A phenylalanine on a surface loop is the landmark of this site on the large ribosomal subunit protein uL16c, from flowering plants (Mesangiospermae). Around it lie a tryptophan, a strand with accessible backbone and an arginine-rich helix. Facing them is an 84-residue minibinder. All the structures and binding outcomes here are computed predictions, not measurements.

Target sequence: MLSPKRTRFRKQHRGRMKGKSGRGNSICFGRYALQVLEPAWITARQIEAGRRAMTRYARRGGKIWVRIFPDKPVTMRPTETRMGSGKGSPEYWVAVVKPGRILYEMSGVSETIARAAISIAASKMPIRSQFLRLEI

Starting binder: HQHMTPEERKEDEKERHKIRKEMWFYMMFALQENDFSDETMDRFWNRYLDIVSNAKDAKELMEEYEKFKEEMQKAIEELKAAQQ

The two are predicted to dock like this:
């Protein structure tokens, strides 16, 4: 089991998925998805709100994939004034998305349920987005 | 100079990004797979934000992430025990 080759090969995550998940604009895991139509910064709180809303539709065997990661820290202007001491750390985190980015995927539910769940998740987003379905 | 070269700081930031990403997706899956109360989910969400915003380097971030995983696992086991 001493295969050193496996450890030095991470970089290829992008190369292996050359344009497919590297851009995040096509369905990879589920049958249904939510795709953004406009560029935006989407906060971690917005991402969680959408996920939590969809979970209620999927609790009987449906599965949800979150396709984005809020890796950009943002500091807010002082909330302040002096009301206390907070400061220094980022106030929240965002994912930067471009048109076409898949936010969530879903499977294990009917299309009717998926449309309802994804519509609610879309309502949590700051920008226009659309429902996608893998073709048959 | 402090204790890290510019090269070491760059590597530290890359490692922290990797740890934050892993922690994010770990939390997303754990909260989906378990039927926690909203209060419990909010506690883990706030814990995540505190950790990623305040850890000073990759070593501290990993230590806090390991504690986060232990806390989550304990909460999962308590939930399962309550169902039996």
């Amino acid at each position: 089991m001493l295969s050193p080759k496996r450890t030095r090969f991470r970089k290829q995550h992008r190369g292996r998925m050359k344009g497919k998940s590297g851009r995040g604009n096509s369905i990879c895991f589920g049958r249904y998805a939510l795709q953004v139509l406009e560029p935006a910064w989407i906060t971690a709180r917005q991402i969680e709100a959408g996920r939590r809303a969809m979970t209620r539709y999927a609790r009987r065997g449906g599965k949800i994939w979150v396709r984005i990661f809020p890796d950009k820290p943002v500091t807010m202007r002082p909330t302040e004034t002096r009301m206390g001491s907070g400061k220094g750390s980022p106030e929240y985190w965002v994912a930067v998305v471009k048109p076409g980015r898949i936010l969530y995927e879903m499977s294990g539910v009917s299309e009717t349920i998926a449309r309802a769940a994804i519509s609610i998740a879309a309502s949590k987003m700051p920008i226009r987005s659309q429902f996608l379905r893998l073709e048959i | 100079h402090q204790h890290m070269t510019p090269e070491e700081r760059k590597e530290d930031e890359k490692e922290r990004h990797k740890i934050r990403k892993e922690m994010w997706f770990y939390m997303m899956f754990a909260l989906q797979e378990n039927d926690f109360s909203d209060e419990t989910m909010d506690r883990f969400w706030n814990r995540y934000l505190d950790i990623v915003s305040n850890a000073k380097d990759a070593k501290e971030l990993m230590e806090e992430y390991e504690k986060f995983k232990e806390e989550m696992q304990k909460a999962i086991e308590e939930l399962k025990a309550a169902q039996q």

At the start, H17, R20, K21, W24 and F25 of the binder's first helix gather around target F69. Further along, binder M28, Q32 and E33 meet target V66, I64 and K63 on the strand. The binder's second helix sets M41, D42 and W45 against the target helix, and V52 and S53 against target W93. Each step makes replacements in the baseline, the best design so far, and is compared with it.

Problem 1. How would R20P with F29V change the binder's engagement with the target?

Solution. Predicted engagement weakens greatly. In the first helix, binder R20 rests against target F69 and W93, while binder F29 only grazes target K63 and W65. The variant cannot be placed reliably on the target. Proline disrupts helices and valine suits them poorly, so either may contribute.

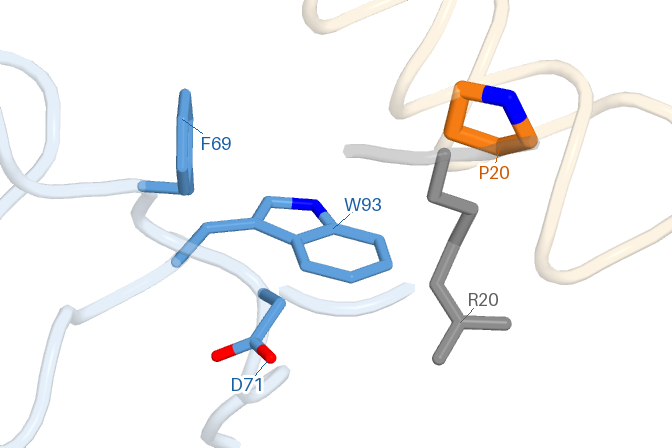
R20P beside target F69, D71 and W93, with the old side chain in gray, the new one in orange and target residues in blue. The close-ups each come from a single predicted structure, whose polar contacts are dashed; a bond that most other predictions lack is treated as absent in the text.

Problem 2. Would you keep the variant with K21G and Y48K, or drop it?

Solution. Drop it; predicted binding suffers badly. Binder K21 lies against target F69, which binder Y48 brushes from the second helix. With both replaced, no dependable bound arrangement emerges. Glycine may loosen the first helix, and lysine may fill an aromatic ring's space poorly, but the effects cannot be separated.

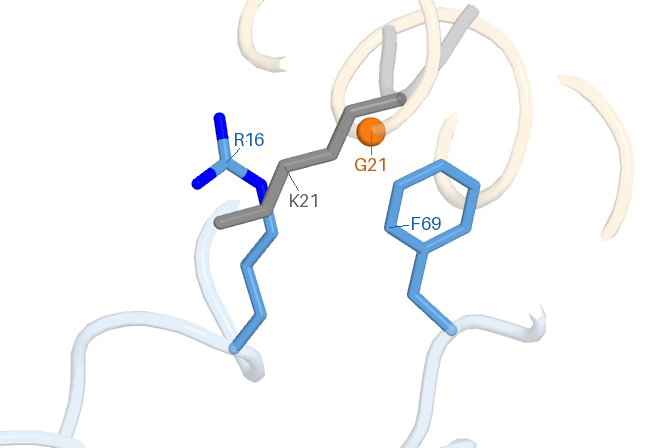
K21G with target R16 and F69.

Problem 3. Does the binder bind the target better with R20L and L31E?

Solution. No, it is predicted to bind far worse. Leucine removes the charge of binder R20 beside target F69 and W93, and glutamate adds one where binder L31 skims target E48 and R51. The variant's placement is too uncertain for contacts to explain the loss.

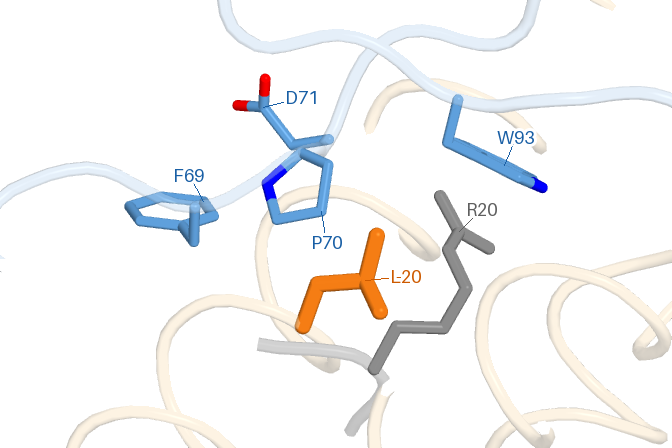
R20L with target F69, P70, D71 and W93.

Problem 4. Which direction does binding move with Q2H and L49F?

Solution. Upward, in the prediction, and both replacements enter the baseline. Binder position 2, in a loop, makes no lasting target contact before or after. In the second helix, L49 hardly reaches target W93, whereas F49 sits against both W93 and target A44. Binder L31 also gains contact with target R51. The larger ring plausibly fills a gap, though L49F is not tested alone.

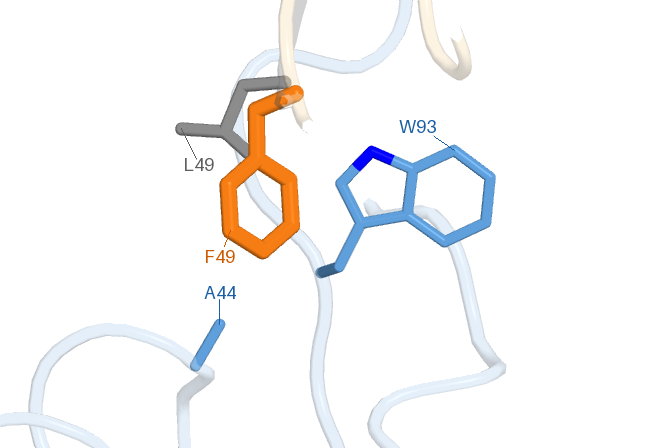
L49F with target A44 and W93.

Problem 5. How does R20E alter the way the binder recognises the target?

Solution. Modelled recognition worsens, so the baseline stands. Glutamate still meets target F69 but loses the arginine's contact with target W93. Its shorter reach is a likely cause, and a negative charge may also be unwelcome near target D71.

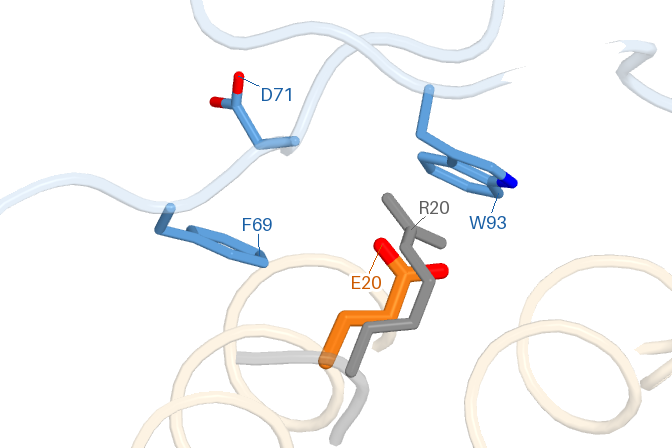
R20E with target F69, D71 and W93.

Problem 6. After M28E and E33D, does binding to the target go down?

Solution. Yes, predicted binding goes down. Binder E28 keeps the methionine's contact with target V66 and adds a hydrogen bond to its backbone, while binder Q32 gains one to the backbone of target I64. However, the shorter D33 gives up the salt bridge to target K63, and binder L31 loses its packing with target R51. The new hydrogen bonds apparently do not repay the costs.

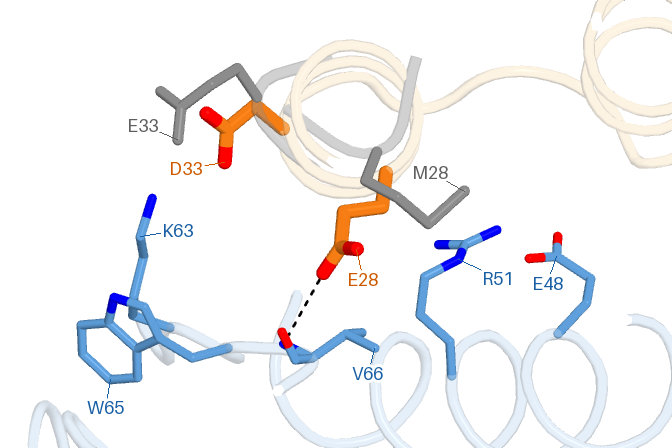
M28E and E33D with target E48, R51, K63, W65 and V66.

Problem 7. How would D42Q with N54S change the binder's engagement?

Solution. Computed engagement weakens sharply. In the second helix, binder D42 forms a salt bridge with target R52, which neutral Q42 only brushes. S54 lacks the asparagine's faint contact with target S89, and binder L31 slips from target R51. The lost charge pair is the likeliest cause, although this step does not isolate it.

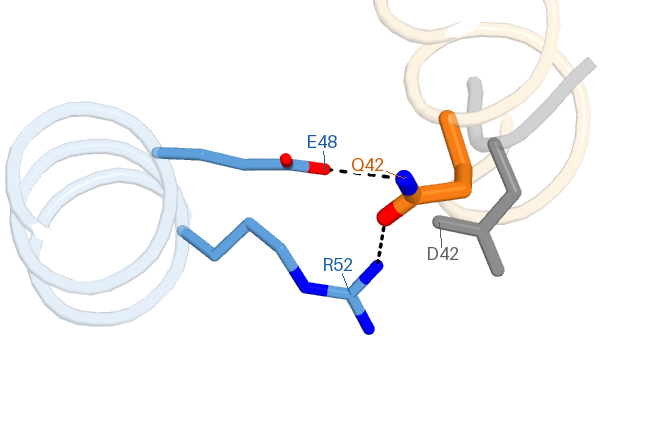
D42Q with target E48 and R52.

Problem 8. Would you keep the K21L variant or drop it?

Solution. Drop it; binding is expected to suffer. Leucine lies against target F69 as the lysine does, and the only contact lost is between binder L31 and target R51. That explains little, but a more hydrophobic neighbour for an aromatic ring is evidently no automatic gain.

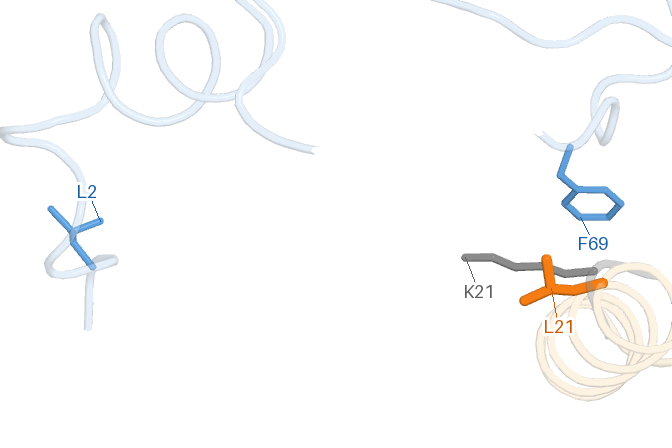
K21L with target L2 and F69.

Problem 9. Does the binder bind better with Q32W?

Solution. No, far worse, according to the prediction. Binder Q32 fits against target I64, whereas tryptophan only skims I64 and target K63. The binder shifts: its F49 gains target P70, but its L31 and M41 lose their packing with target R51 and R52. The rigid double ring may be too bulky beside the strand.

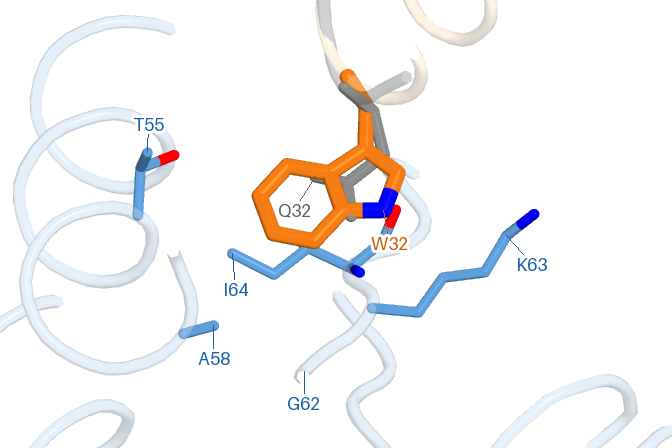
Q32W with target T55, A58, G62, K63 and I64.

Problem 10. Which direction does binding move with W45Q?

Solution. Predicted binding moves downward. Binder W45 covers A44, R45 and E48 on the target helix. Glutamine touches only E48 of these, adding a hydrogen bond to it, and binder L31 loses its hold on target R51. A polar bond seems a poor exchange for nonpolar surface here.

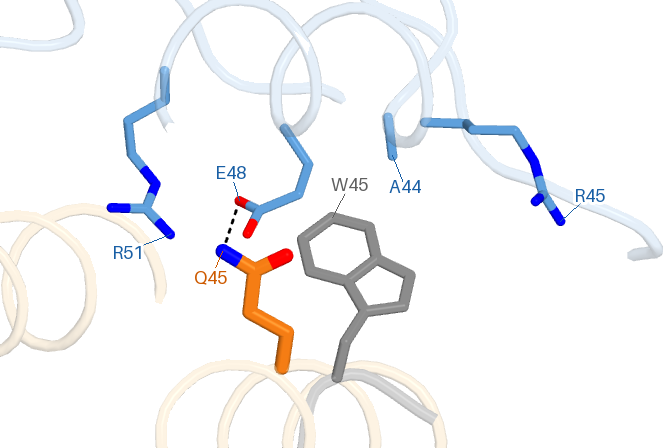
W45Q with target A44, R45, E48 and R51.

Problem 11. How do R20E and D42P alter recognition of the target?

Solution. Modelled recognition worsens greatly, with no trustworthy placement for the binder. The replacements remove both the arginine beside target F69 and W93 and the aspartate paired with target R52. R20E is already unfavorable alone, and proline probably compounds that by removing a charge and distorting the second helix.

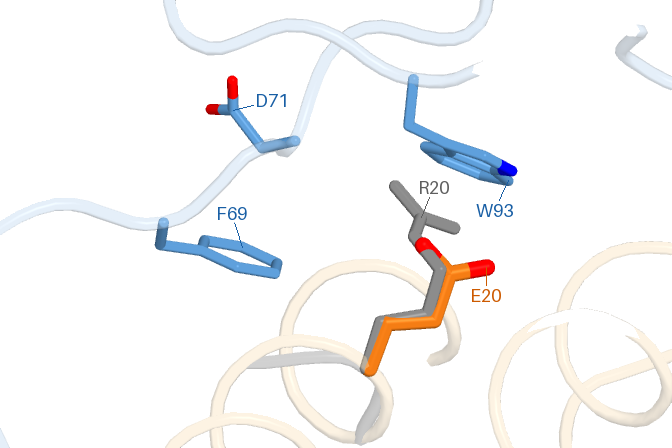
R20E with target F69, D71 and W93, the variant being laid onto the earlier design's pose.

Problem 12. After R20L and D38E, does binding go down?

Solution. Yes, predicted binding falls steeply. Yet binder L20 still meets target F69 and W93, and E38, in the second helix, preserves the aspartate's salt bridge with target R56. The contacts do not explain this result. Both variants containing R20L fare badly, but each carries a second replacement.

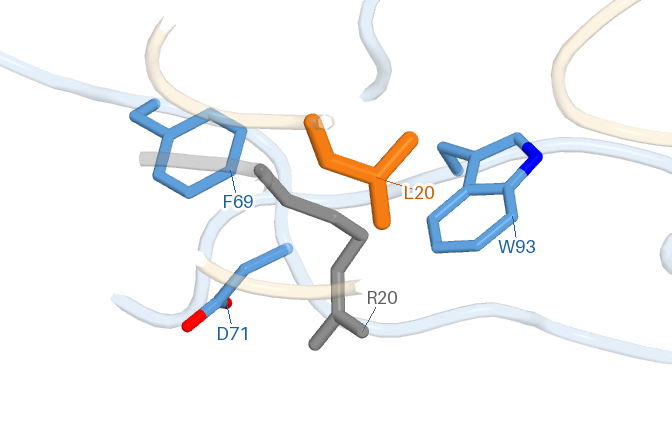
R20L with target F69, D71 and W93.

Problem 13. How would Q32R with W45V change the binder's engagement?

Solution. Engagement is predicted to weaken greatly. Binder R32 keeps contact with target I64, bonds to its backbone and also reaches target K63. Meanwhile, V45 trades the tryptophan's broad footprint for a faint touch on target E48, and the binder shifts. Valine may be too short and too poor a helix former, though arginine near a target lysine could also be costly.

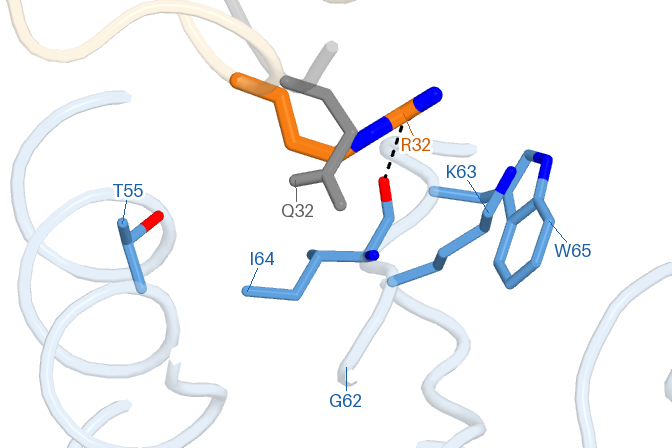
Q32R with target T55, G62, K63, I64 and W65.

Problem 14. Would you keep the K21V variant or drop it?

Solution. Drop it; computed binding suffers heavily. Valine still touches target F69, but binder H17 no longer does, while binder F49 gains target P70. Both leucine and valine fall short of lysine here, suggesting that its length or charge matters. Valine's branching next to the backbone may further strain the helix.

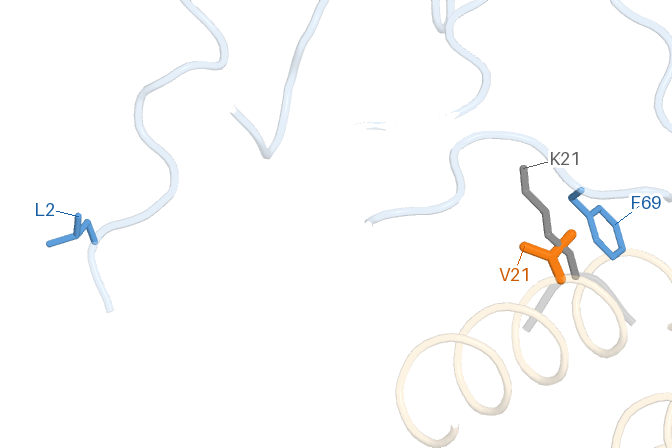
K21V with target L2 and F69.

Problem 15. Does the binder bind better with Y48M?

Solution. No, predicted binding is far worse. Binder Y48 only grazes target F69, and methionine makes no stable target contact. The binder moves, its W45 gaining a hydrogen bond to target E48 and its E33 losing the salt bridge to target K63. So large an effect suggests that the tyrosine helps hold the binder's helices in position.

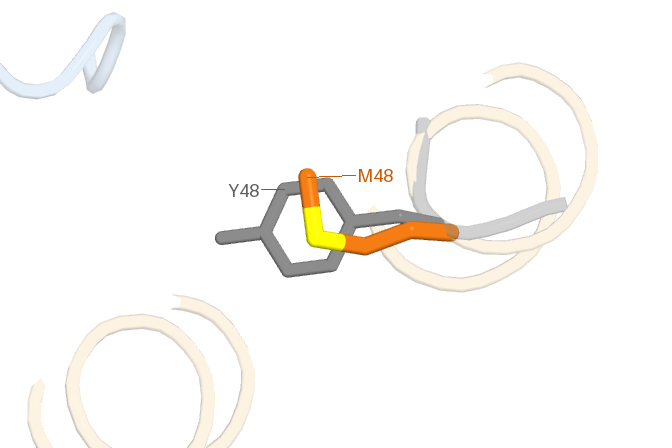
Y48M, with the old binder laid onto the new pose and no target residue close enough to be drawn.

Problem 16. Which direction does binding move with W45L?

Solution. Predicted binding moves upward, and W45L joins Q2H and L49F in the baseline. Of target A44, R45 and E48, leucine retains only E48. Elsewhere, binder W24 gains contact with target A44 and binder F25 with target V66, while binder L31 and E33 lose their links to target R51 and K63. Leucine may let the first helix settle differently, while being more nonpolar than glutamine and longer and more helix-friendly than valine.

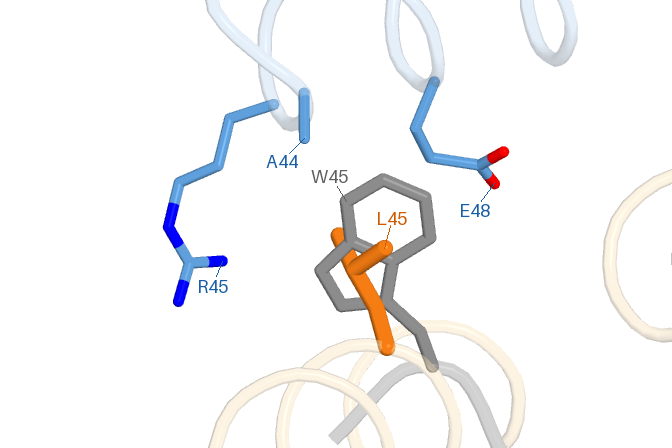
W45L with target A44, R45 and E48.

Problem 17. How does L31Y alter recognition of the target?

Solution. Modelled recognition is about the same, so the baseline keeps L31. Tyrosine presses against target E48 and R51, which leucine hardly reaches, and binder Q32 gains target K63. However, binder F25 loses target V66 and I68. The gains and losses seem to cancel.

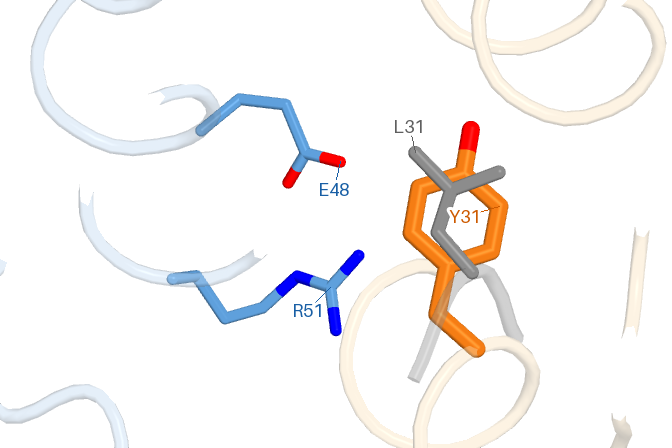
L31Y with target E48 and R51.

Problem 18. After F29E, does binding go down?

Solution. No, predicted binding goes up instead, and F29E enters the baseline. Binder F29 makes only a glancing contact with target M1, whereas glutamate forms a salt bridge with target K63. That lysine loses its pairing with binder E33 in step 16, so the gain probably comes from giving it a new partner one helical turn away.

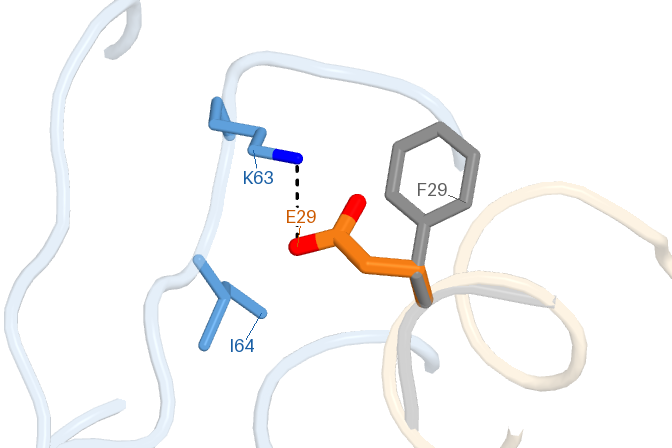
F29E with target K63 and I64, the old binder being laid onto the new pose.

The best design overall carries Q2H, F29E, W45L and L49F. It ranks far above the start, and its interface is predicted with confidence.

Final binder: HHHMTPEERKEDEKERHKIRKEMWFYMMEALQENDFSDETMDRFLNRYFDIVSNAKDAKELMEEYEKFKEEMQKAIEELKAAQQ

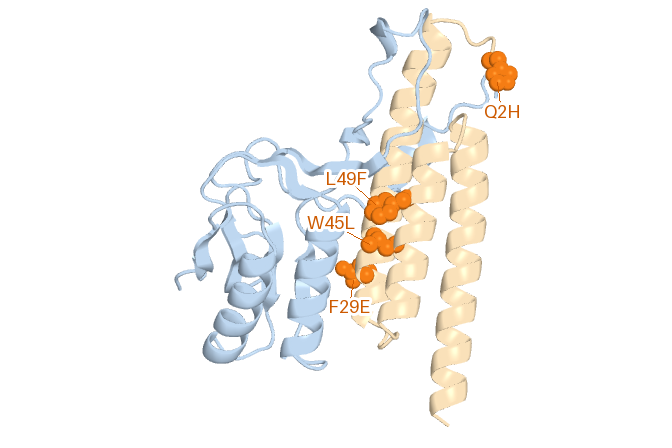
The whole final complex, with the target in pale blue, the binder in pale orange and the side chains that differ from the start as orange spheres.

The predictions favor a binder that surrounds target F69 with aromatic rings and long side chains, here H17, R20, K21, W24 and F25. Binder W24 also contacts target A44, I47 and P70 and hydrogen-bonds to the backbone of target I68. At binder positions 20 and 21, the long, positive residues outperform every variant tried. Along the strand, the preferred arrangement sets binder M28 on target V66, binder Q32 at the backbone of target I64, and a glutamate within reach of target K63.

On the second helix, the predictions favor acids at 38 and 42, facing target R52 and R56, and a medium-sized nonpolar leucine at 45. Binder F49, adopted alongside Q2H, finishes against target A44 and R45, while binder V52 and S53 hold target W93. Binder Y48 is worth keeping despite its slight contact.

The predictions argue against shortening binder residues 20 and 21, putting tryptophan at 32 or putting glutamine at 45. Less directly, since the evidence comes from paired replacements, they also disfavor proline or glycine within the helices and removal of the charge at 42. Extra contacts or hydrogen bonds alone are no assurance of better predicted binding.